Scientist: Which surface of the target, a DUF2187 domain-containing protein, does this nanobody cover?

The target sequence is MKIKVGQKIKVNVVELKEKKEKFGVIEGIYEHHILINFGAYKSSINKAEIIAGEKFFVRKNREWIKVDKENL

The starting nanobody is EVQLVESGGGLVQPGRSLTLSCAASGFTVREEQMGWYRQAPGKQRELVAAIFGEVIDYADSVKGRFTISRDNAKNSIYLQMNSLRPEDTALYYCAANLDGDDENYWGQGTQVTVSS

This is the structural model for those sequences.
Amino acid sequence: MKIKVGQKIKVNVVELKEKKEKFGVIEGIYEHHILINFGAYKSSINKAEIIAGEKFFVRKNREWIKVDKENL
Amino acid sequence: EVQLVESGGGLVQPGRSLTLSCAASGFTVREEQMGWYRQAPGKQRELVAAIFGEVIDYADSVKGRFTISRDNAKNSIYLQMNSLRPEDTALYYCAANLDGDDENYWGQGTQVTVSS
Repeated sequence: MKIKVGQKIKVNVVELKEKKEKFGVIEGIYEHHILINFGAYKSSINKAEIIAGEKFFVRKNREWIKVDKENL
Repeated sequence: EVQLVESGGGLVQPGRSLTLSCAASGFTVREEQMGWYRQAPGKQRELVAAIFGEVIDYADSVKGRFTISRDNAKNSIYLQMNSLRPEDTALYYCAANLDGDDENYWGQGTQVTVSS
């Protein structure tokens, strides 16, 4: 399943030594990175980091699904 | 089972305020795109406000007057409607986009009537 602009995503991050879930919307898909709107700010996530195991998930069928390399 | 139950509608005079509530069950509102839609007689259903995480969007016609909010502990969303106008008269629906596509789950709707 290819990712697309407008898709809801979740990322698991560590901020100030705490694990957090951040929710956002894909705003742009580029050759090497993805622009995400988190509401208060926008940020880019490198596709290589997603492939390397970055905890990046998309919403499908009421589940959070990890995105495989072939779908970036 | 997914359920959305709206409440808080009524008949009010122009310039007054109402708060709509939507209690959700069968899923957690924190993780989902939720929204308020409205449909006036003879018109298509239209988006009023949406919330997903910290991303909030409003229809231009309600910006500055309406506020969407979420209470994760009560698994609910709200619509604060200030400075109501006759043009806001409609059946208001709570909606949840659980699958990440264009299909929403819908509540039954709550009627808001703004009239002198």

Colleague: It covers several strands and their adjoining loops, where aromatic side chains lie among charged ones, mostly basic. All structures and binding effects here are computed, not measured. Numbering runs sequentially along each chain, without an antibody scheme, and each variant is compared with its parent, the best design so far.

Scientist: Does E54W, in CDR2, improve the fit to the target?

Colleague: No, predicted binding worsens. The binder's Glu54 only grazes the target's Phe38, Gly39 and Ala40, and with tryptophan there is no reliable pose. The large ring may be hard to accommodate at this edge.

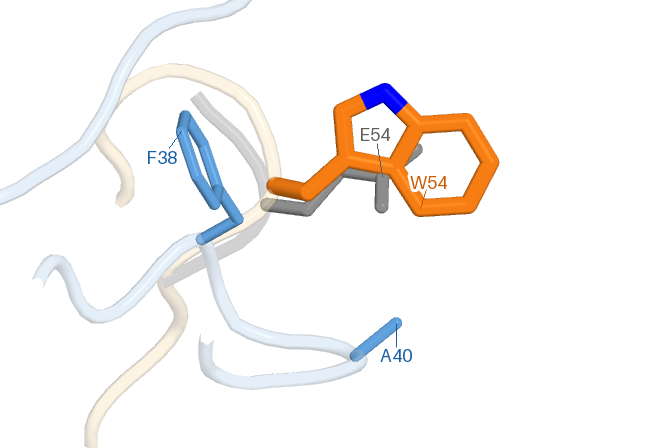
E54W beside target Phe38 and Ala40, with the old side chain gray, the new one orange and target residues blue. These views use one predicted model apiece and draw its polar contacts as dashes; the text goes by what most predictions agree on, which may be fewer bonds.

Scientist: In which direction does E31Y, in CDR1, push binding?

Colleague: Nowhere; the prediction stays about level. Both side chains rest against target Phe23. Tyrosine removes a negative charge near target Glu21, but the hydrogen bond to target Trp64 goes, as does one from the binder's Leu98 backbone to target Arg59. These effects may cancel.

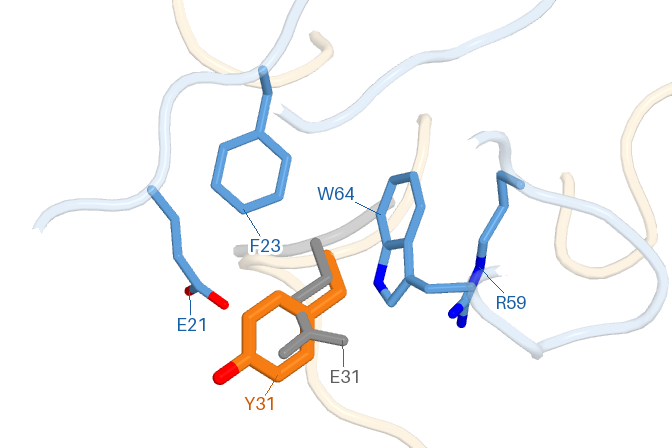
E31Y with target Glu21, Phe23, Arg59 and Trp64.

Scientist: What consequence does F52S have for binding?

Colleague: It is predicted to weaken. Phe52, in CDR2, lies against the target's Lys8, Phe23, Gly24, Val25 and Trp64. A small, polar serine probably cannot cover that patch, and the variant has no dependable pose.

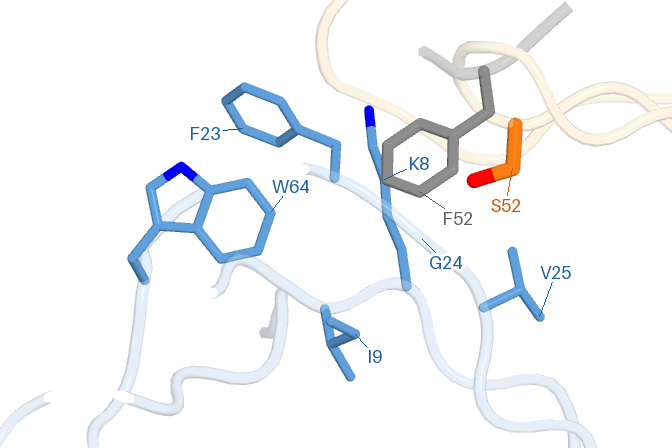
F52S with target Lys8, Ile9, Phe23, Gly24, Val25 and Trp64.

Scientist: Does E32D, in CDR1, improve complementarity?

Colleague: Yes, modelled binding improves, and this becomes the parent. The shorter acid keeps the salt bridge to target Arg59. Binder Glu31 now pairs with that arginine too, and binder Arg30 reaches target Phe23, though Phe52 leaves target Trp64 and Leu98 loses its backbone bond to Arg59. Aspartate may let CDR1 sit more snugly.

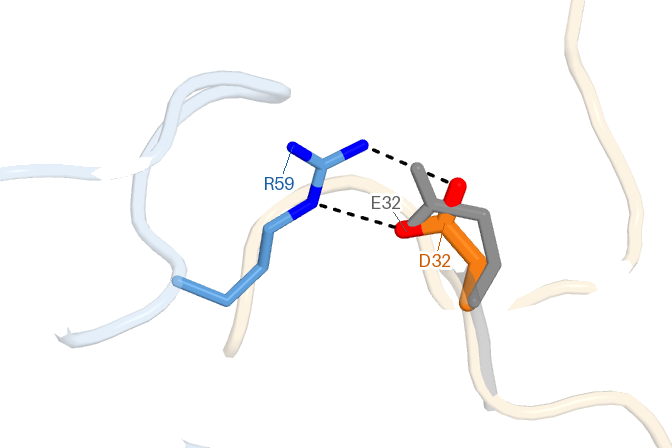
E32D with target Arg59.

Scientist: Which way does D101N, in CDR3, move binding?

Colleague: It stays put in the prediction, so the parent stands. Neither the acid nor the amide holds a steady contact with the target, and a new contact between binder Val55 and target Val25 brings no evident benefit.

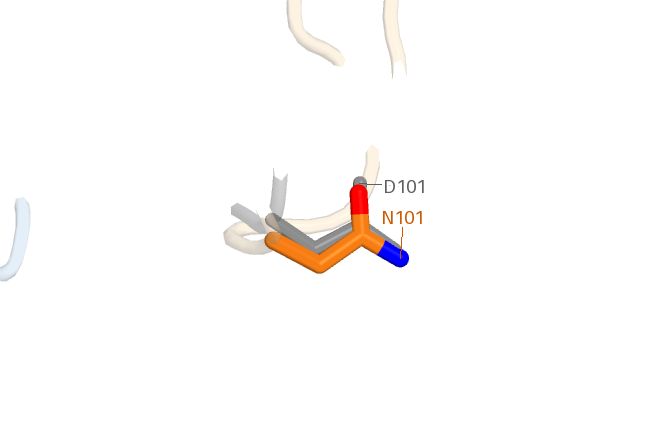
D101N, with no target residue near enough to draw.

Scientist: What does R30E/Q33T/V55F, spanning CDR1 and CDR2, do to binding?

Colleague: Predicted binding becomes far weaker, with no trustworthy pose. In the parent, Arg30 pairs with target Glu21 and leans on Phe23, Gln33 meets target Lys8, and Val55 covers target Asn37, Phe38 and Gly39. An acid facing Glu21 could be repelled, but the three replacements' effects cannot be separated.

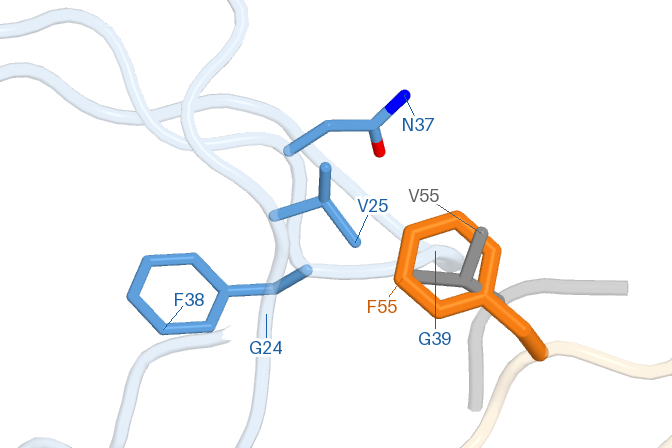
V55F with target Gly24, Val25, Asn37, Phe38 and Gly39.

Scientist: Does F52V make the interface fit better?

Colleague: No, computed binding is far worse. The parent's ring spans target Lys8, Phe23, Gly24 and Val25, whereas the valine variant cannot be placed with confidence. Valine is also nonpolar, so hydrophobicity alone seems insufficient without the ring's reach and flat face.

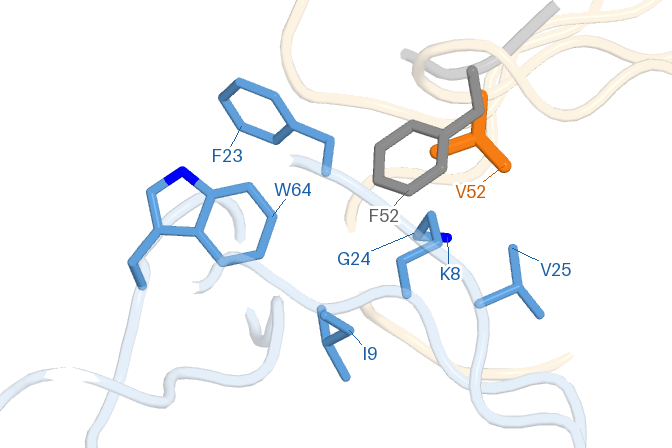
F52V with target Lys8, Phe23, Gly24 and Val25 among its neighbors.

Scientist: In which direction does E54D push binding?

Colleague: Neither, by the prediction. The shorter acid still brushes target Phe38 and Gly39, though not Ala40, and binder Val55 picks up target Val25. Such marginal contacts at position 54 probably contribute little.

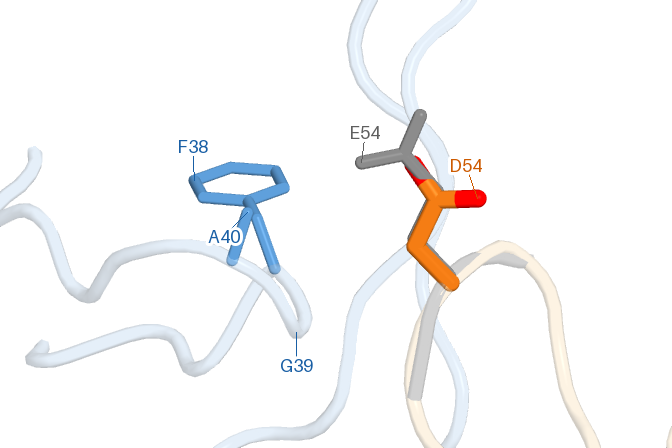
E54D with target Phe38, Gly39 and Ala40.

Scientist: What consequence does F52N have?

Colleague: Binding is expected to be far weaker, and no convincing pose emerges. Asparagine's small amide prefers hydrogen-bond partners, so it is presumably a poor substitute for a ring lying across target Phe23, Gly24 and Val25.

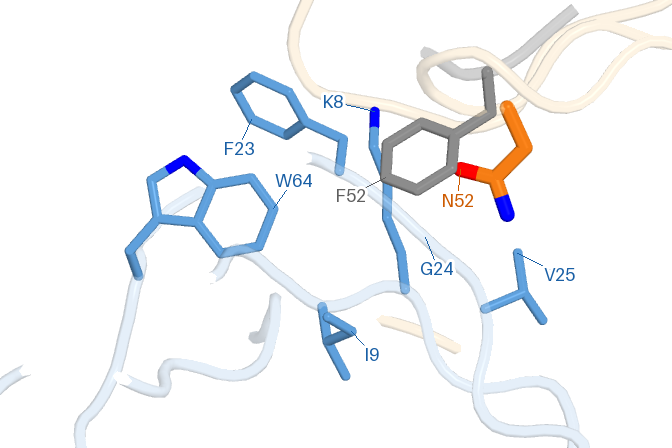
F52N at the target patch around Lys8, Phe23 and Val25.

Scientist: Does E54L improve complementarity?

Colleague: No, predicted binding is essentially unchanged. Leucine skims target Phe38, Gly39 and Ala40 just as glutamate does. Binder Phe52 regains target Trp64, while Val55 trades target Gly39 for Val25. Position 54 apparently needs no charge, although tryptophan suggests a size limit.

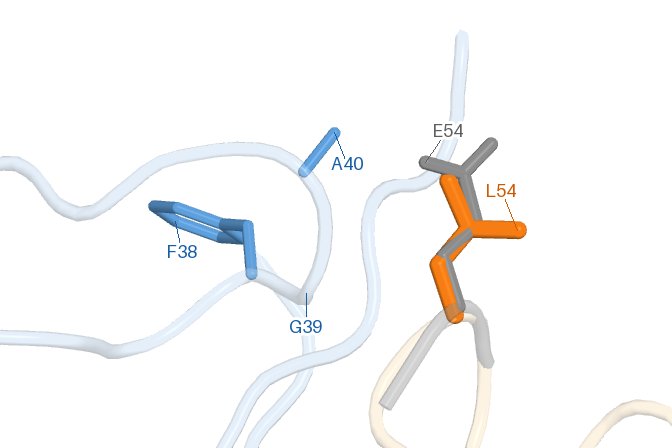
E54L with target Phe38, Gly39 and Ala40.

Scientist: Where does F27E/D32E/L98W, across CDR1 and CDR3, take binding?

Colleague: The prediction hardly moves. Position 27 still grazes target Arg62, and position 32 still pairs with target Arg59. Trp98 gives up leucine's packing and backbone bond with Arg62. Binder Gly26 and Asp99 lose their backbone bonds to the same target loop, and Arg30 leaves target Phe23. In return, Glu31 bonds to target Trp64 and Val55 meets target Val25. The contacts don't readily explain why those losses cost so little.

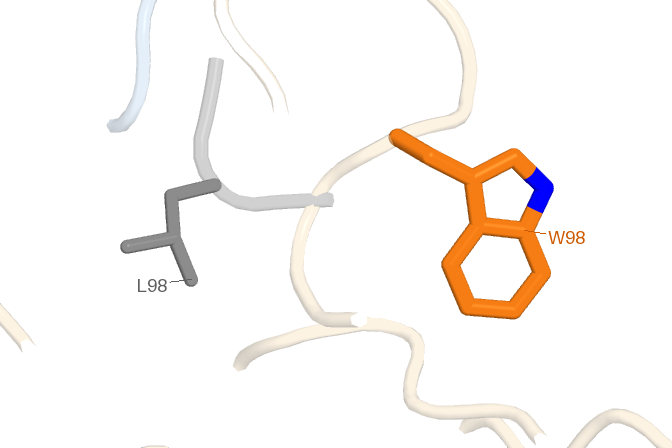
L98W, with the old binder laid onto the new pose and no target residue near enough to draw.

Scientist: How does Q33Y affect binding?

Colleague: It becomes far weaker in the prediction. The binder's Gln33 sits against target Lys8, and tyrosine leaves the complex without a reliable pose. A rigid ring may not fit where the slender, flexible amide does.

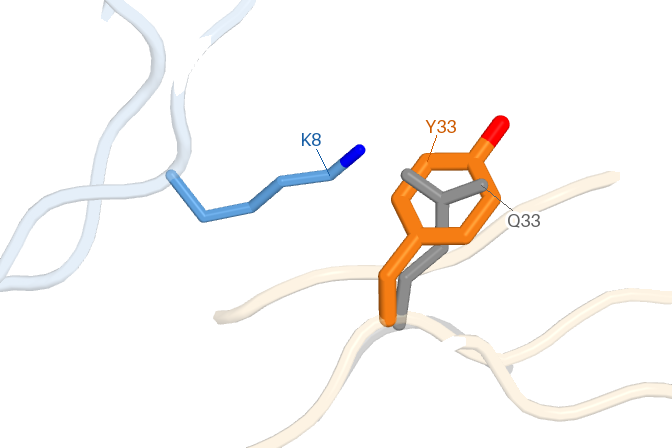
Q33Y with target Lys8.

Scientist: Does V55R improve the fit?

Colleague: No, modelled binding worsens. Arginine keeps target Gly39 and reaches Val25, but loses valine's packing against Asn37 and Phe38. A compact nonpolar group probably suits this spot better than a long, charged one.

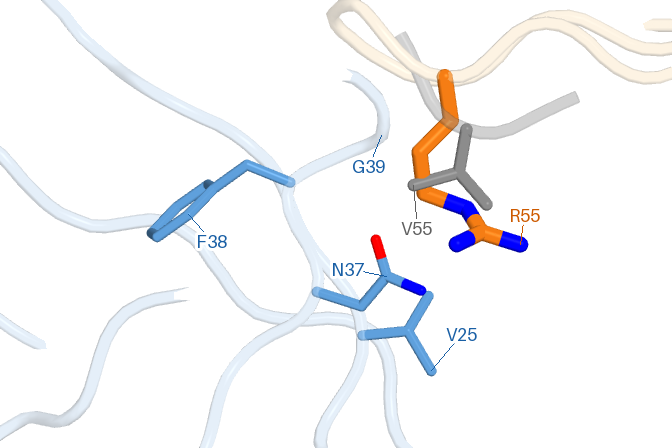
V55R with target Val25, Asn37, Phe38 and Gly39.

Scientist: In which direction does G26H/E31Y/D101N push binding?

Colleague: Upward, as computed, and all three join Asp32 in the new parent. Tyr31 lies against target Phe23 and Trp64, exchanges the salt bridge to Arg59 for a backbone hydrogen bond, and removes the like charge near Glu21. His26 only brushes target Arg62, where glycine makes a backbone bond. Asn101 has no steady partner, and Val55 gains target Val25. No single replacement earns the credit, especially as E31Y and D101N are each neutral alone in their earlier backgrounds.

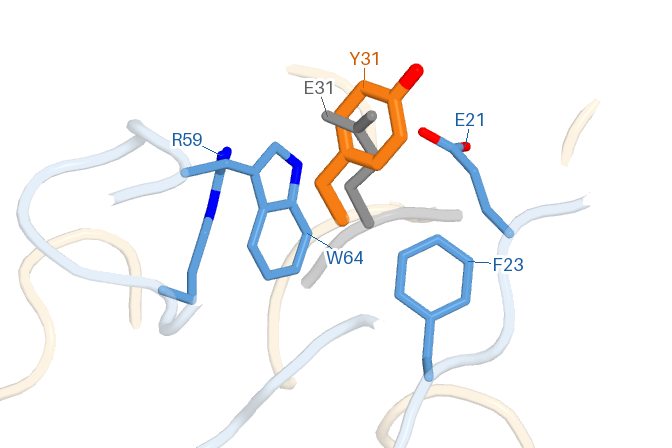
E31Y among target Glu21, Phe23, Arg59 and Trp64.

Scientist: What consequence does E103F, in CDR3, have for binding?

Colleague: Predicted binding becomes far stronger, making this the parent. Neither residue touches the target steadily, so the contacts don't explain it. An effect on loop shape or overall charge is possible, but that is conjecture.

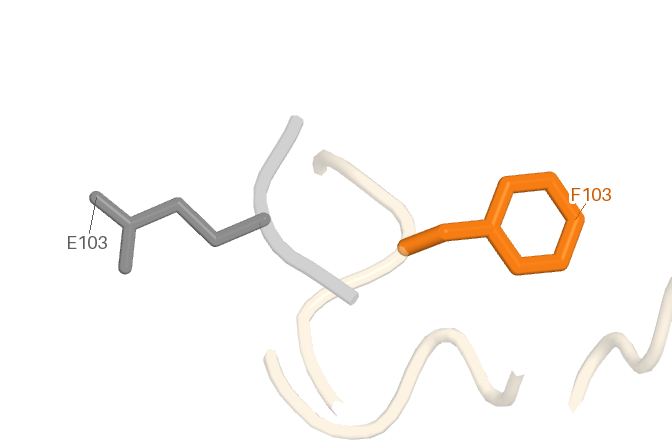
E103F, with the old binder laid onto the new pose and no target residue near enough to draw.

Scientist: Does D32G improve complementarity?

Colleague: No, predicted binding is far worse, and the nanobody sits differently. The salt bridge to target Arg59 disappears, leaving Gly32 in faint contact with target Phe23, Phe38 and Gly39. The acid probably helps fix the binder's orientation, and glycine may also loosen CDR1.

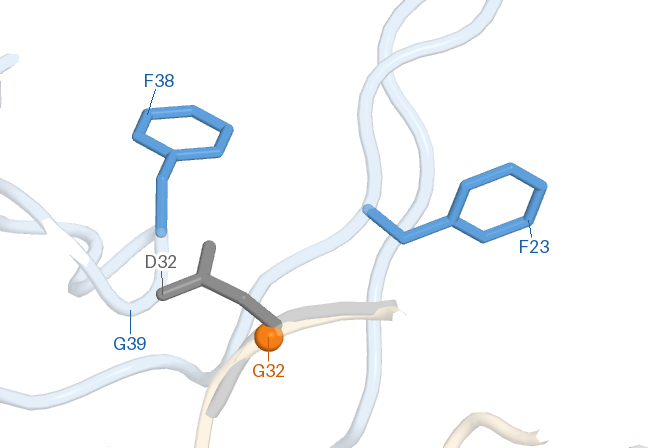
D32G with target Phe23, Phe38 and Gly39, the old binder laid onto the new pose.

Scientist: Which way does R30H move binding?

Colleague: The prediction stays about where it is, and the parent keeps arginine. Histidine still rests on target Phe23 but lacks the salt bridge to Glu21, and binder Tyr31 loses touch with target Trp64. That salt bridge therefore looks dispensable here.

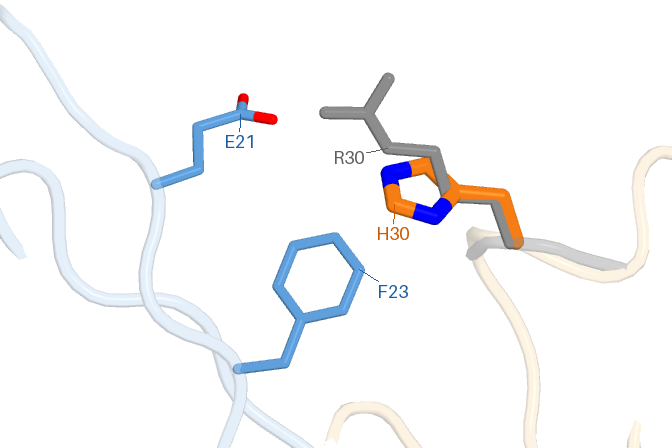
R30H with target Glu21 and Phe23.

Scientist: What does Y31E do to binding?

Colleague: Nothing appreciable, according to the prediction. Glutamate gives up the ring's packing against target Phe23, Arg59 and Trp64, but keeps the backbone bond to Arg59, adds a salt bridge there and hydrogen-bonds to Trp64. The polar contacts seem to compensate for the aromatic ones, and the parent stays.

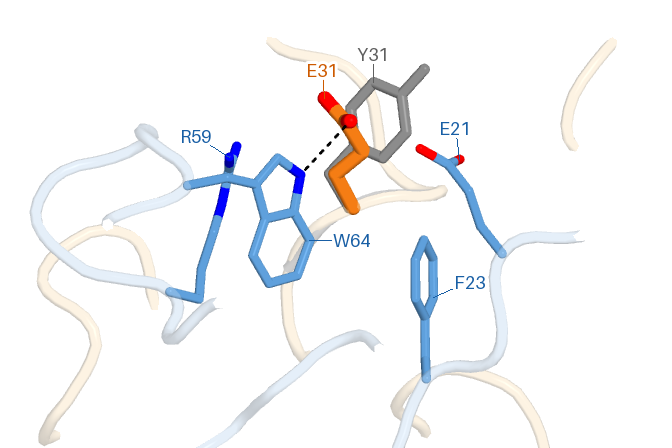
Y31E with target Glu21, Phe23, Arg59 and Trp64.

Scientist: Which design is best overall?

Colleague: The one carrying G26H/E31Y/E32D/D101N/E103F. It is predicted to bind far better than the start, with a confidently modelled interface.

Its sequence is EVQLVESGGGLVQPGRSLTLSCAASHFTVRYDQMGWYRQAPGKQRELVAAIFGEVIDYADSVKGRFTISRDNAKNSIYLQMNSLRPEDTALYYCAANLDGNDFNYWGQGTQVTVSS

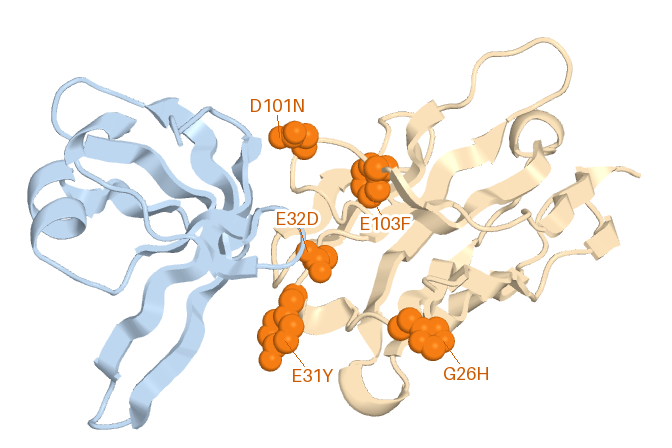
The whole final complex, with the target pale blue, the binder pale orange and side chains that differ from the start as orange spheres.

Scientist: So what does this target want from a binder?

Colleague: The predictions favor phenylalanine at binder position 52, over target Lys8, Phe23 and Gly24, and an acid at 32, preferably aspartate, facing target Arg59. They also favor glutamine at 33 against target Lys8, and a compact valine at 55 against target Val25, Asn37 and Phe38. Phenylalanine is strongly preferred to glutamate at 103, for reasons the contacts don't reveal.

There is more freedom elsewhere on the binder. Position 30 accepts arginine or histidine, 31 tyrosine or glutamate, and 54 either acid or leucine. In the final model, the backbones of His26, Leu98 and Asp99 bond to the target loop at Asn61 and Arg62, though a variant lacking those bonds holds level.

The predictions argue against small or polar side chains at 52, glycine at 32, tyrosine at 33, tryptophan at 54 and arginine at 55.